# Design review: a minibinder for a DUF4253 domain-containing protein

The target is a DUF4253 domain-containing protein from Actinomycetes, or possibly one domain of it.

Target sequence: MAIDIVFFLAPDDETAAETRPNGPGPALTSVTFHSFDPDDAVVEWELYFEAPCRELPPLEQLYKRDWPRYVAPLLNDGIGVFAVSEKLTSALADAGPSELRELTARWTERLRLAGEDDMTDDDPPAILEGVAQLAATAHSADGCLGLYCWHY

Starting binder: MTEEEKKRRGRAILLGRHIAKMLFQGPSEPEIARIIERMRSIMAGMNEEARRVFLETIWSWRDYLPMLEDVFRRVFQ

The predicted pose of the binder on its target:
């Protein structure tokens, strides 16, 4: 799945939604990745923090969960902007190294079973480390920044 | 395959997954009709290959979507 994925910090939903046409500009702290389904990914990460364990749960548990909240709706061009939930943002910000390693291992197994062959440039450890650093920055901003994702 | 073709396929897969998730959430009949209109609108903007990838992506969920054969019949009416 060859799409562009940008996780970024913004002060509010309106600012995040305004990024829809072109992605976050240089004024917004961001990290760029490629070639995974970011709304499936955040749902998988949420599932981990609700019941941490190494064992990969059935795919049906992932599919029962709600979407991330889109602040700019996913339209027919495939562009959308969603908020990473406050709960997940806090969990990523607070996660210790062993929790991040376990989540990374579990998410890597999910991706391997799904046949995600085009993730060679952005691997799960680098993705989760980058997103966790953004989450930590949002957490230290005392509610002034939220974590969002733009994809195309 | 070109970079542009890979991106078109990636978007077709992503849009297909979103349709499948909407159908999985137990929509009412009016909601299903709206999803079918959305599918028609999505496919209208796609070339033949992207349409095939989009529909195949949705079809891959068929074991979870008991209404899916009816949806596919209706989308082409």
């Amino acid at each position: 799945m060859a799409i562009d994925i940008v996780f970024f910090l913004a002060p509010d939903d309106e600012t995040a939604a305004e990024t829809r046409p072109n992605g976050p500009g240089p004024a917004l702290t961001s990290v760029t990745f490629h070639s995974f389904d970011p709304d499936d990914a955040v749902v998988e990460w949420e599932l981990y923090f609700e019941a941490p364990c190494r064992e990969l749960p059935p795919l049906e548990q992932l599919y029962k969960r709600d979407w991330p909240r889109y602040v700019a709706p996913l339209l027919n061009d495939g562009i959308g902007v969603f908020a990473v939930s406050e709960k997940l943002t806090s969990a990523l910000a607070d996660a210790g190294p062993s929790e991040l390693r376990e989540l990374t291992a579990r998410w890597t197994e999910r991706l391997r079973l799904a046949g995600e062959d085009d993730m060679t440039d952005d691997d799960p450890p680098a993705i989760l480390e980058g997103v966790a650093q953004l989450a930590a920055t949002a957490h230290s901003a005392d509610g002034c920044l939220g974590l969002y994702c733009w994809h195309y | 395959m070109t970079e542009e073709e890979k991106k078109r396929r990636g978007r077709a897969i992503l849009l297909g997954r979103h349709i499948a998730k909407m159908l999985f959430q137990g929509p009412s009949e009016p909601e299903i009709a709206r999803i079918i209109e959305r599918m028609r609108s999505i496919m209208a903007g796609m070339n033949e290959e992207a349409r095939r990838v989009f529909l195949e992506t949705i079809w891959s969920w068929r074991d979870y979507l008991p209404m899916l054969e009816d949806v596919f019949r209706r989308v082409f009416q």

All structures and binding outcomes here are predicted by computation, and none comes from an experiment.

## 1. S41K

With S41K, predicted binding is much weaker than for the starting design. In binder helix 2, S41 hydrogen-bonds to target N76. Lysine may be too long for that spot, but the mutant has no reliable binding pose to confirm this.

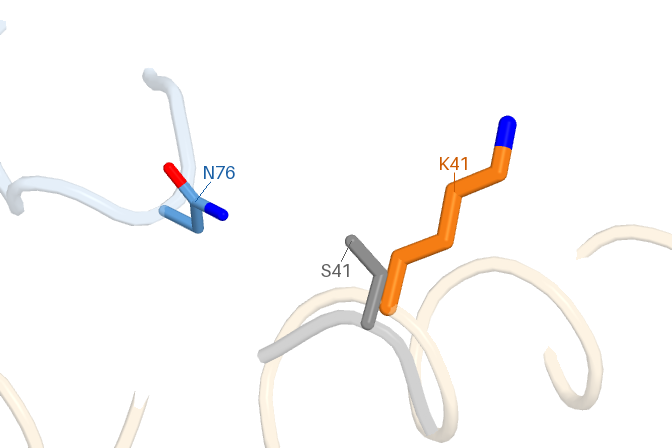
S41K beside target N76, with the old side chain gray, the new one orange and the target blue. In every panel, a dashed line is a polar contact in that particular model; the text counts only contacts that most of the models share.

## 2. S41T

S41T is predicted to diminish binding sharply. Threonine keeps a hydroxyl that could reach target N76, yet the binder's placement becomes uncertain. The position may have no room even for an extra methyl group.

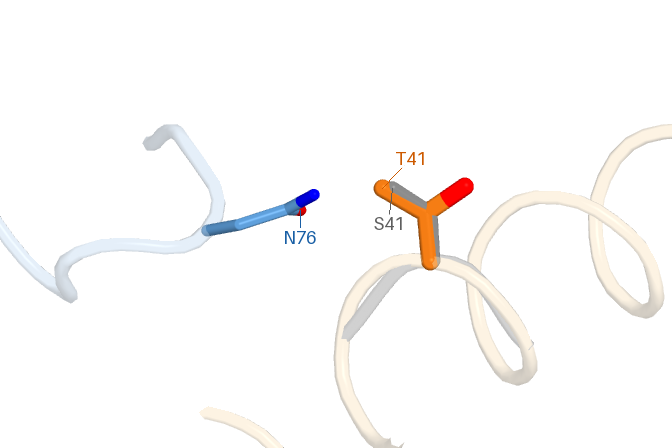
S41T, overlaid on the earlier pose, with target N76.

## 3. K7L

Predicted affinity is far lower with K7L. In binder helix 1, K7 forms a salt bridge with target D4. Leucine offers neither charge nor side-chain hydrogen bonds, which may be why no dependable complex emerges.

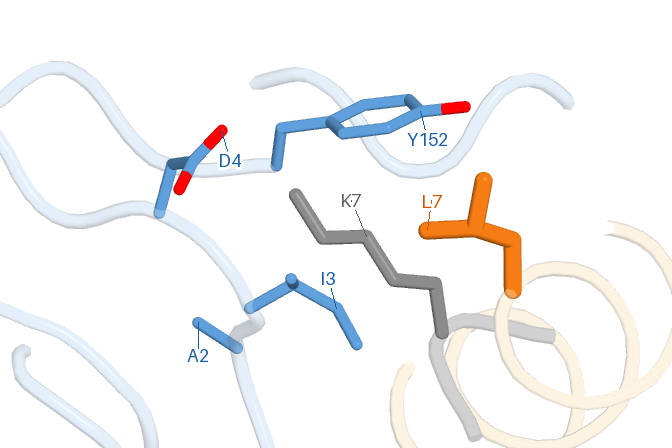
K7L with target A2, I3, D4 and Y152.

## 4. W61Y

W61Y is far inferior by the score, so the starting design remains the current lead. W61, in binder helix 3, rests against target Y63. The smaller tyrosine ring may cover too little surface, although the mutant's model is too uncertain to tell.

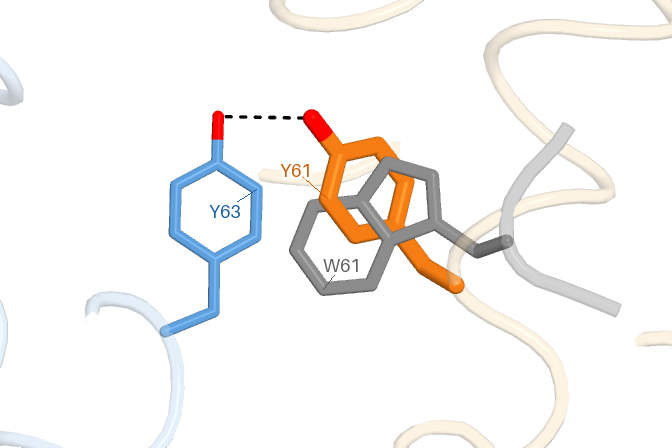
W61Y next to target Y63.

## 5. Y64K

Y64K is predicted to boost binding, and this mutant becomes the current lead. The tyrosine in binder helix 3 lies against target E60, whereas the lysine only grazes it. A positive charge near that carboxylate plausibly helps, though this model shows no salt bridge between them.

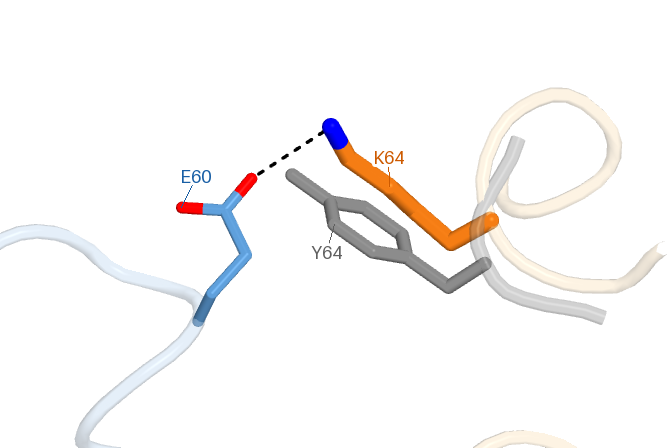
Y64K next to target E60.

## 6. K64F

K64F makes predicted binding much weaker than the current lead's. Binder K64 sits near target E60, and with phenylalanine there the binder cannot be placed with confidence. Lysine ranks above tyrosine and phenylalanine alike, suggesting that this acidic neighbor favors a cation over an aromatic ring.

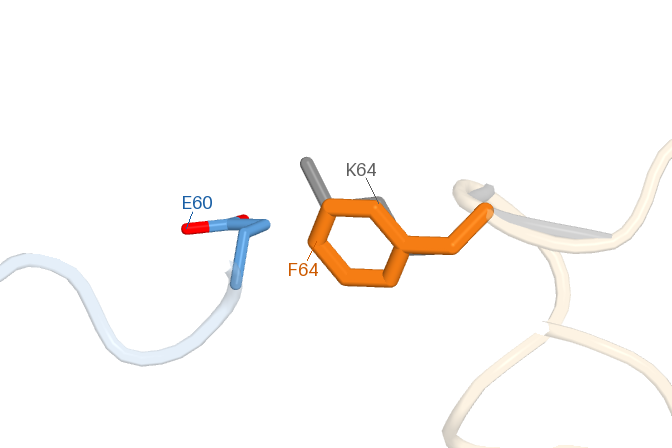
K64F, overlaid on the earlier pose, with target E60.

## 7. A20V

Predicted affinity is higher with A20V, which joins Y64K in the current lead. A20, in binder helix 1, makes no lasting contact, while valine reaches target Y63. Binder W61 also gains contacts with target L59 and E60, though binder H18 loses its hydrogen bond to target D39 and its contact with W67. Better nonpolar packing around Y63 seems to outweigh those losses.

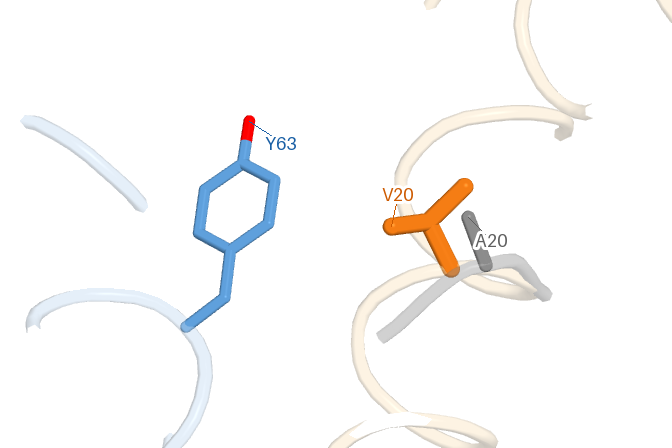
A20V beside target Y63.

## 8. K7H

K7H leaves predicted binding about the same and is not kept. The salt bridge to target D4 gives way to a hydrogen bond with the backbone of target A2 and contact with I3. Set beside K7L, this suggests that another polar interaction can stand in for the charge pair.

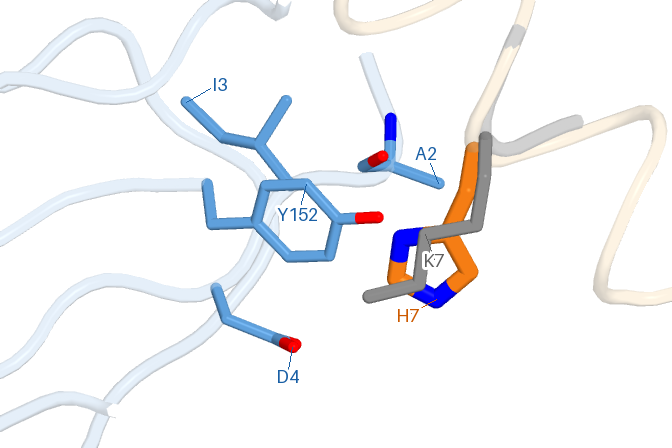
K7H with target A2, I3, D4 and Y152.

## 9. L14W

By the score, L14W is level with the current lead, which stays in place. L14, in binder helix 1, touches target L74 and H151. Tryptophan meets target M1, D39, G78 and H151 and hydrogen-bonds to D39.

Elsewhere, binder K7, G10 and R38 gain contacts with target I3, M1 and L75, respectively. Binder I13 and L15 part from target M1 and L74, and binder R17 loses its salt bridge to target D40. The gains and losses appear to cancel.

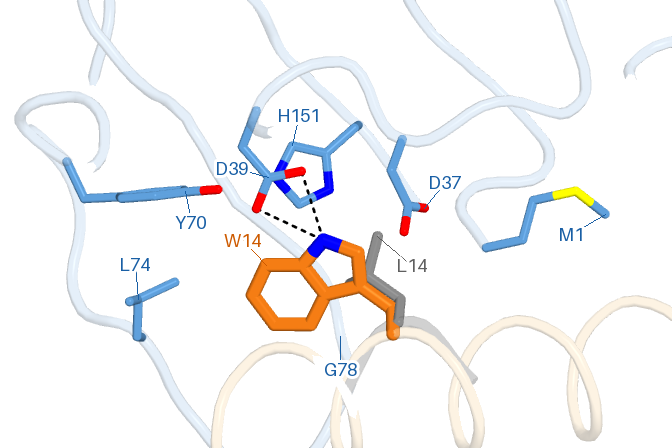
L14W among target M1, D37, D39, Y70, L74, G78 and H151.

## 10. R38E

Predicted binding is weaker with R38E. From binder helix 2, R38 hydrogen-bonds to target N76 and the backbone of L74, while glutamate merely brushes L74. Being shorter and lacking arginine's donor groups, it probably cannot replace those bonds.

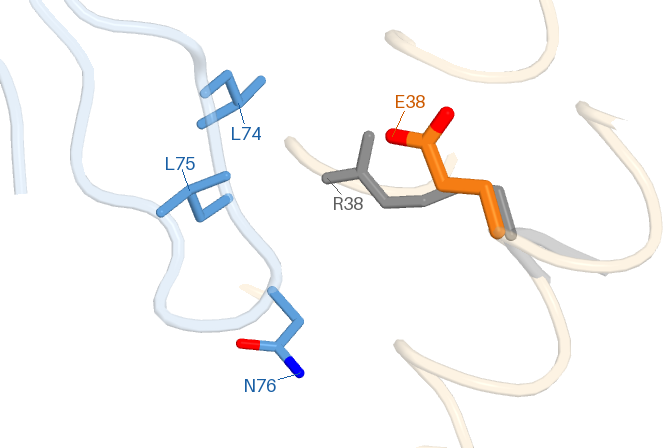
R38E with target L74, L75 and N76.

## 11. F24R

F24R is predicted to diminish binding greatly. F24, in binder helix 1, nestles against target E60, Y63 and K64. Arginine instead forms a salt bridge with target D66, and the binder docks differently. The new charge pair apparently cannot make up for the ring's packing.

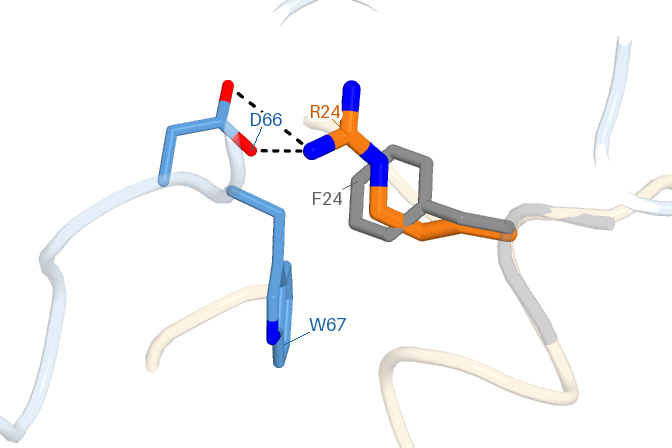
F24R, with the old binder overlaid on the new pose, near target D66 and W67.

## 12. R38V

R38V is inferior to the current lead by the score. Valine has no consistent contact with the target, so this position's hydrogen bonds to target L74 and N76 disappear. Since an acidic and a neutral replacement both fall short, the lost bonds are a likelier cause than charge repulsion alone.

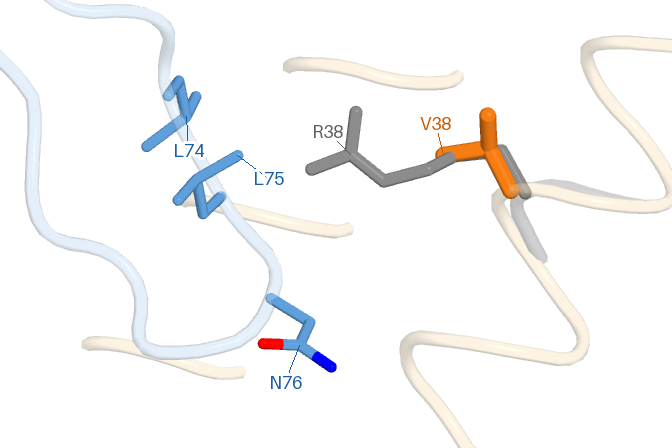
R38V with target L74, L75 and N76.

## 13. R11E

R11E gives lower predicted affinity. R11, in binder helix 1, leans on target Y152, whereas glutamate only skims target M1 and D77. Binder K7 and R17 lose their salt bridges to target D4 and D40, and binder L15 leaves target L74. New contacts from binder K7 to target Y152, and from binder G10 and L14 to target M1, do not seem to compensate. A negative charge near D77 may also be unfavorable.

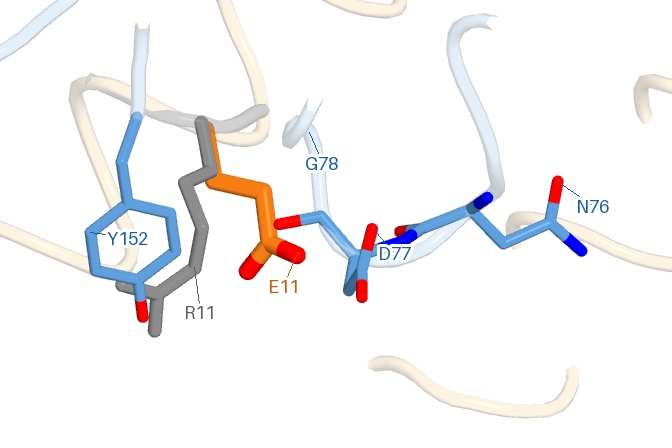
R11E with target N76, D77, G78 and Y152.

## 14. L14G

For L14G, predicted binding is weaker. Glycine gives up leucine's contacts with target L74 and H151 and scarcely reaches target M1. Binder K7 and K21 lose salt bridges to target D4 and D37, and binder L15 loses contact with L74. Given that tryptophan is tolerated, the position seems to need hydrophobic bulk, and glycine may also loosen the helix.

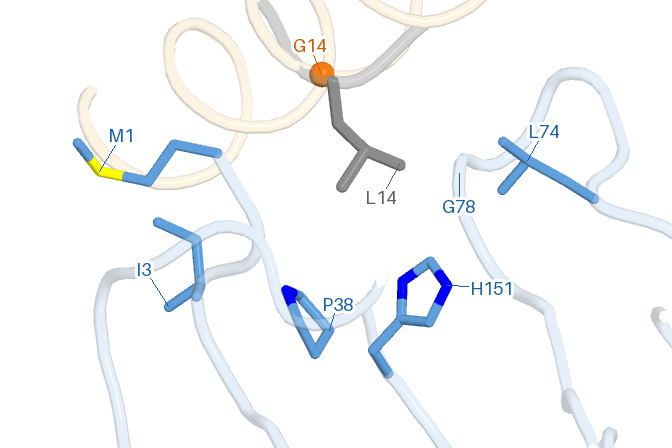
L14G among target M1, I3, P38, L74, G78 and H151.

## 15. I42N

Predicted affinity is essentially unchanged by I42N, so the current lead stands. I42, in binder helix 2, sits against target N76, and asparagine hydrogen-bonds to it instead. Binder H18 regains its bond to target D39, and binder R11 shifts from target Y152 to D77 and G78. Binder R17 loses its salt bridge to target E116, and binder R38 its bond to N76, making this look like an even trade.

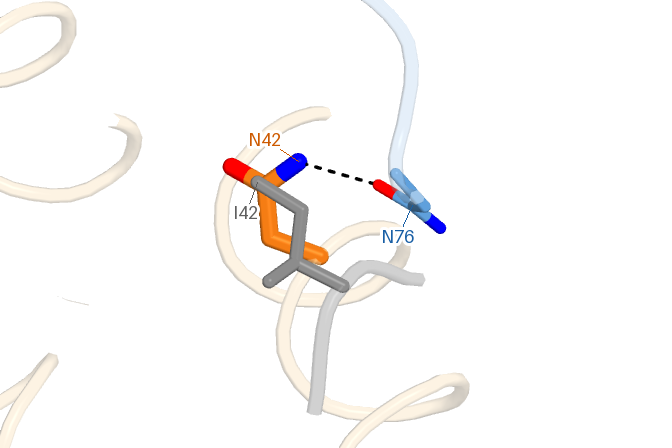
I42N beside target N76.

## 16. Q25V

Q25V is predicted neither to boost nor to diminish binding appreciably, and is not carried forward. Q25, in binder helix 1, hydrogen-bonds to the backbone of target Y63 and R65, while valine makes no persistent contact. The contacts do not explain the tie, though such bonds may gain little over bonds to water.

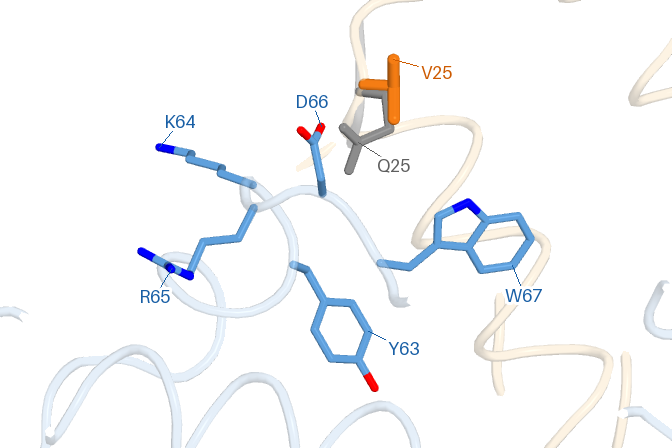
Q25V with target Y63, K64, R65, D66 and W67.

## 17. I42K

By the score, I42K is far inferior to the current lead. Isoleucine contacts target N76, but the lysine mutant yields no trustworthy pose. Because asparagine is tolerated, length or charge is a more likely problem than polarity itself.

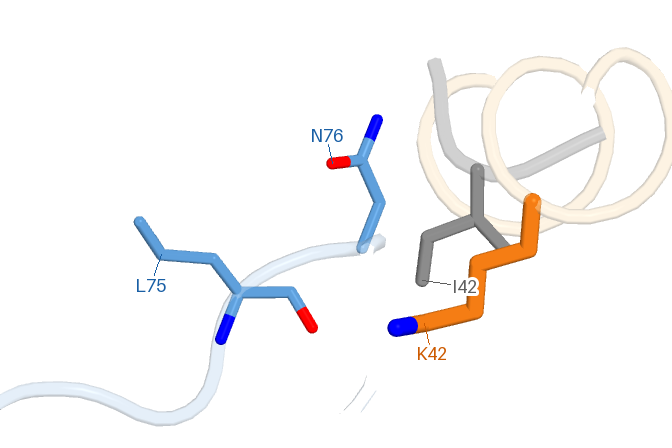
I42K with target L75 and N76.

## 18. R17I

With R17I, predicted affinity is much lower. R17, in binder helix 1, touches target M1 and forms salt bridges with D37, D40 and E116. Isoleucine cannot pair with this acidic cluster, which probably explains why the mutant's binding mode is unresolved.

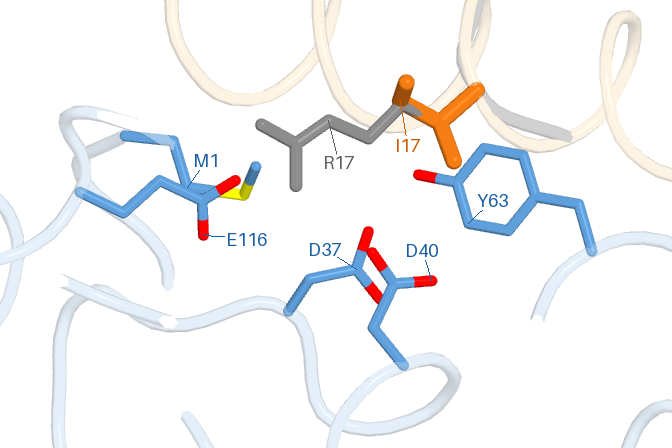
R17I, overlaid on the earlier pose, with target M1, D37, D40, Y63 and E116.

## The final design and what the predictions favor

The best design is mutant 7, carrying Y64K and A20V. Its predicted binding is far stronger than the starting design's, and its interface is modelled with confidence.

Final binder: MTEEEKKRRGRAILLGRHIVKMLFQGPSEPEIARIIERMRSIMAGMNEEARRVFLETIWSWRDKLPMLEDVFRRVFQ

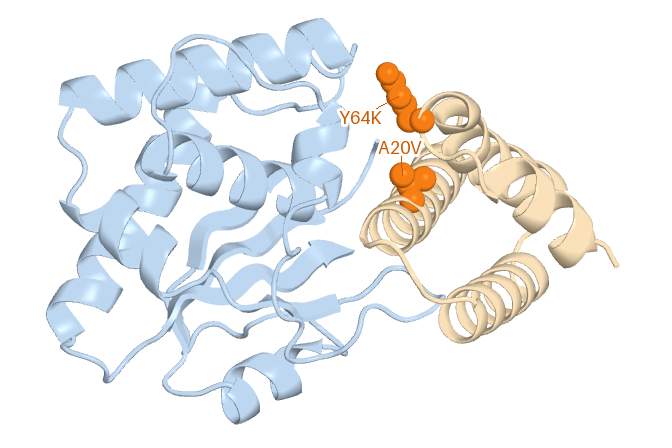
The final complex, with the target pale blue, the binder pale orange and the A20V and Y64K side chains as orange spheres.

The predictions favor positive charges facing the target's acidic residues. Binder R17 pairs with target D37, D40 and E116, and binder K21, never edited, with D37, D39 and D40. In the final model, binder K64 also forms a salt bridge with target E60. Binder position 7 accepts lysine or histidine, and position 11 favors arginine over glutamate.

They also favor nonpolar packing in two places. Binder V20, F24 and W61 gather around target Y63, and a bulky hydrophobic residue at binder position 14, leucine or tryptophan, meets target H151. Along the target's L74 to N76 loop, the binder does best with arginine's hydrogen-bond donors at 38, a small serine at 41 and a neutral, medium-sized residue at 42. Binder Q25 appears replaceable.

On the binder, the predictions argue against lysine at 41 or 42, even threonine at 41, and nonpolar replacements at 7, 17, 38 or 64. They also disfavor glutamate at 11 or 38, glycine at 14, arginine in place of the F24 ring, and shrinking W61 to tyrosine.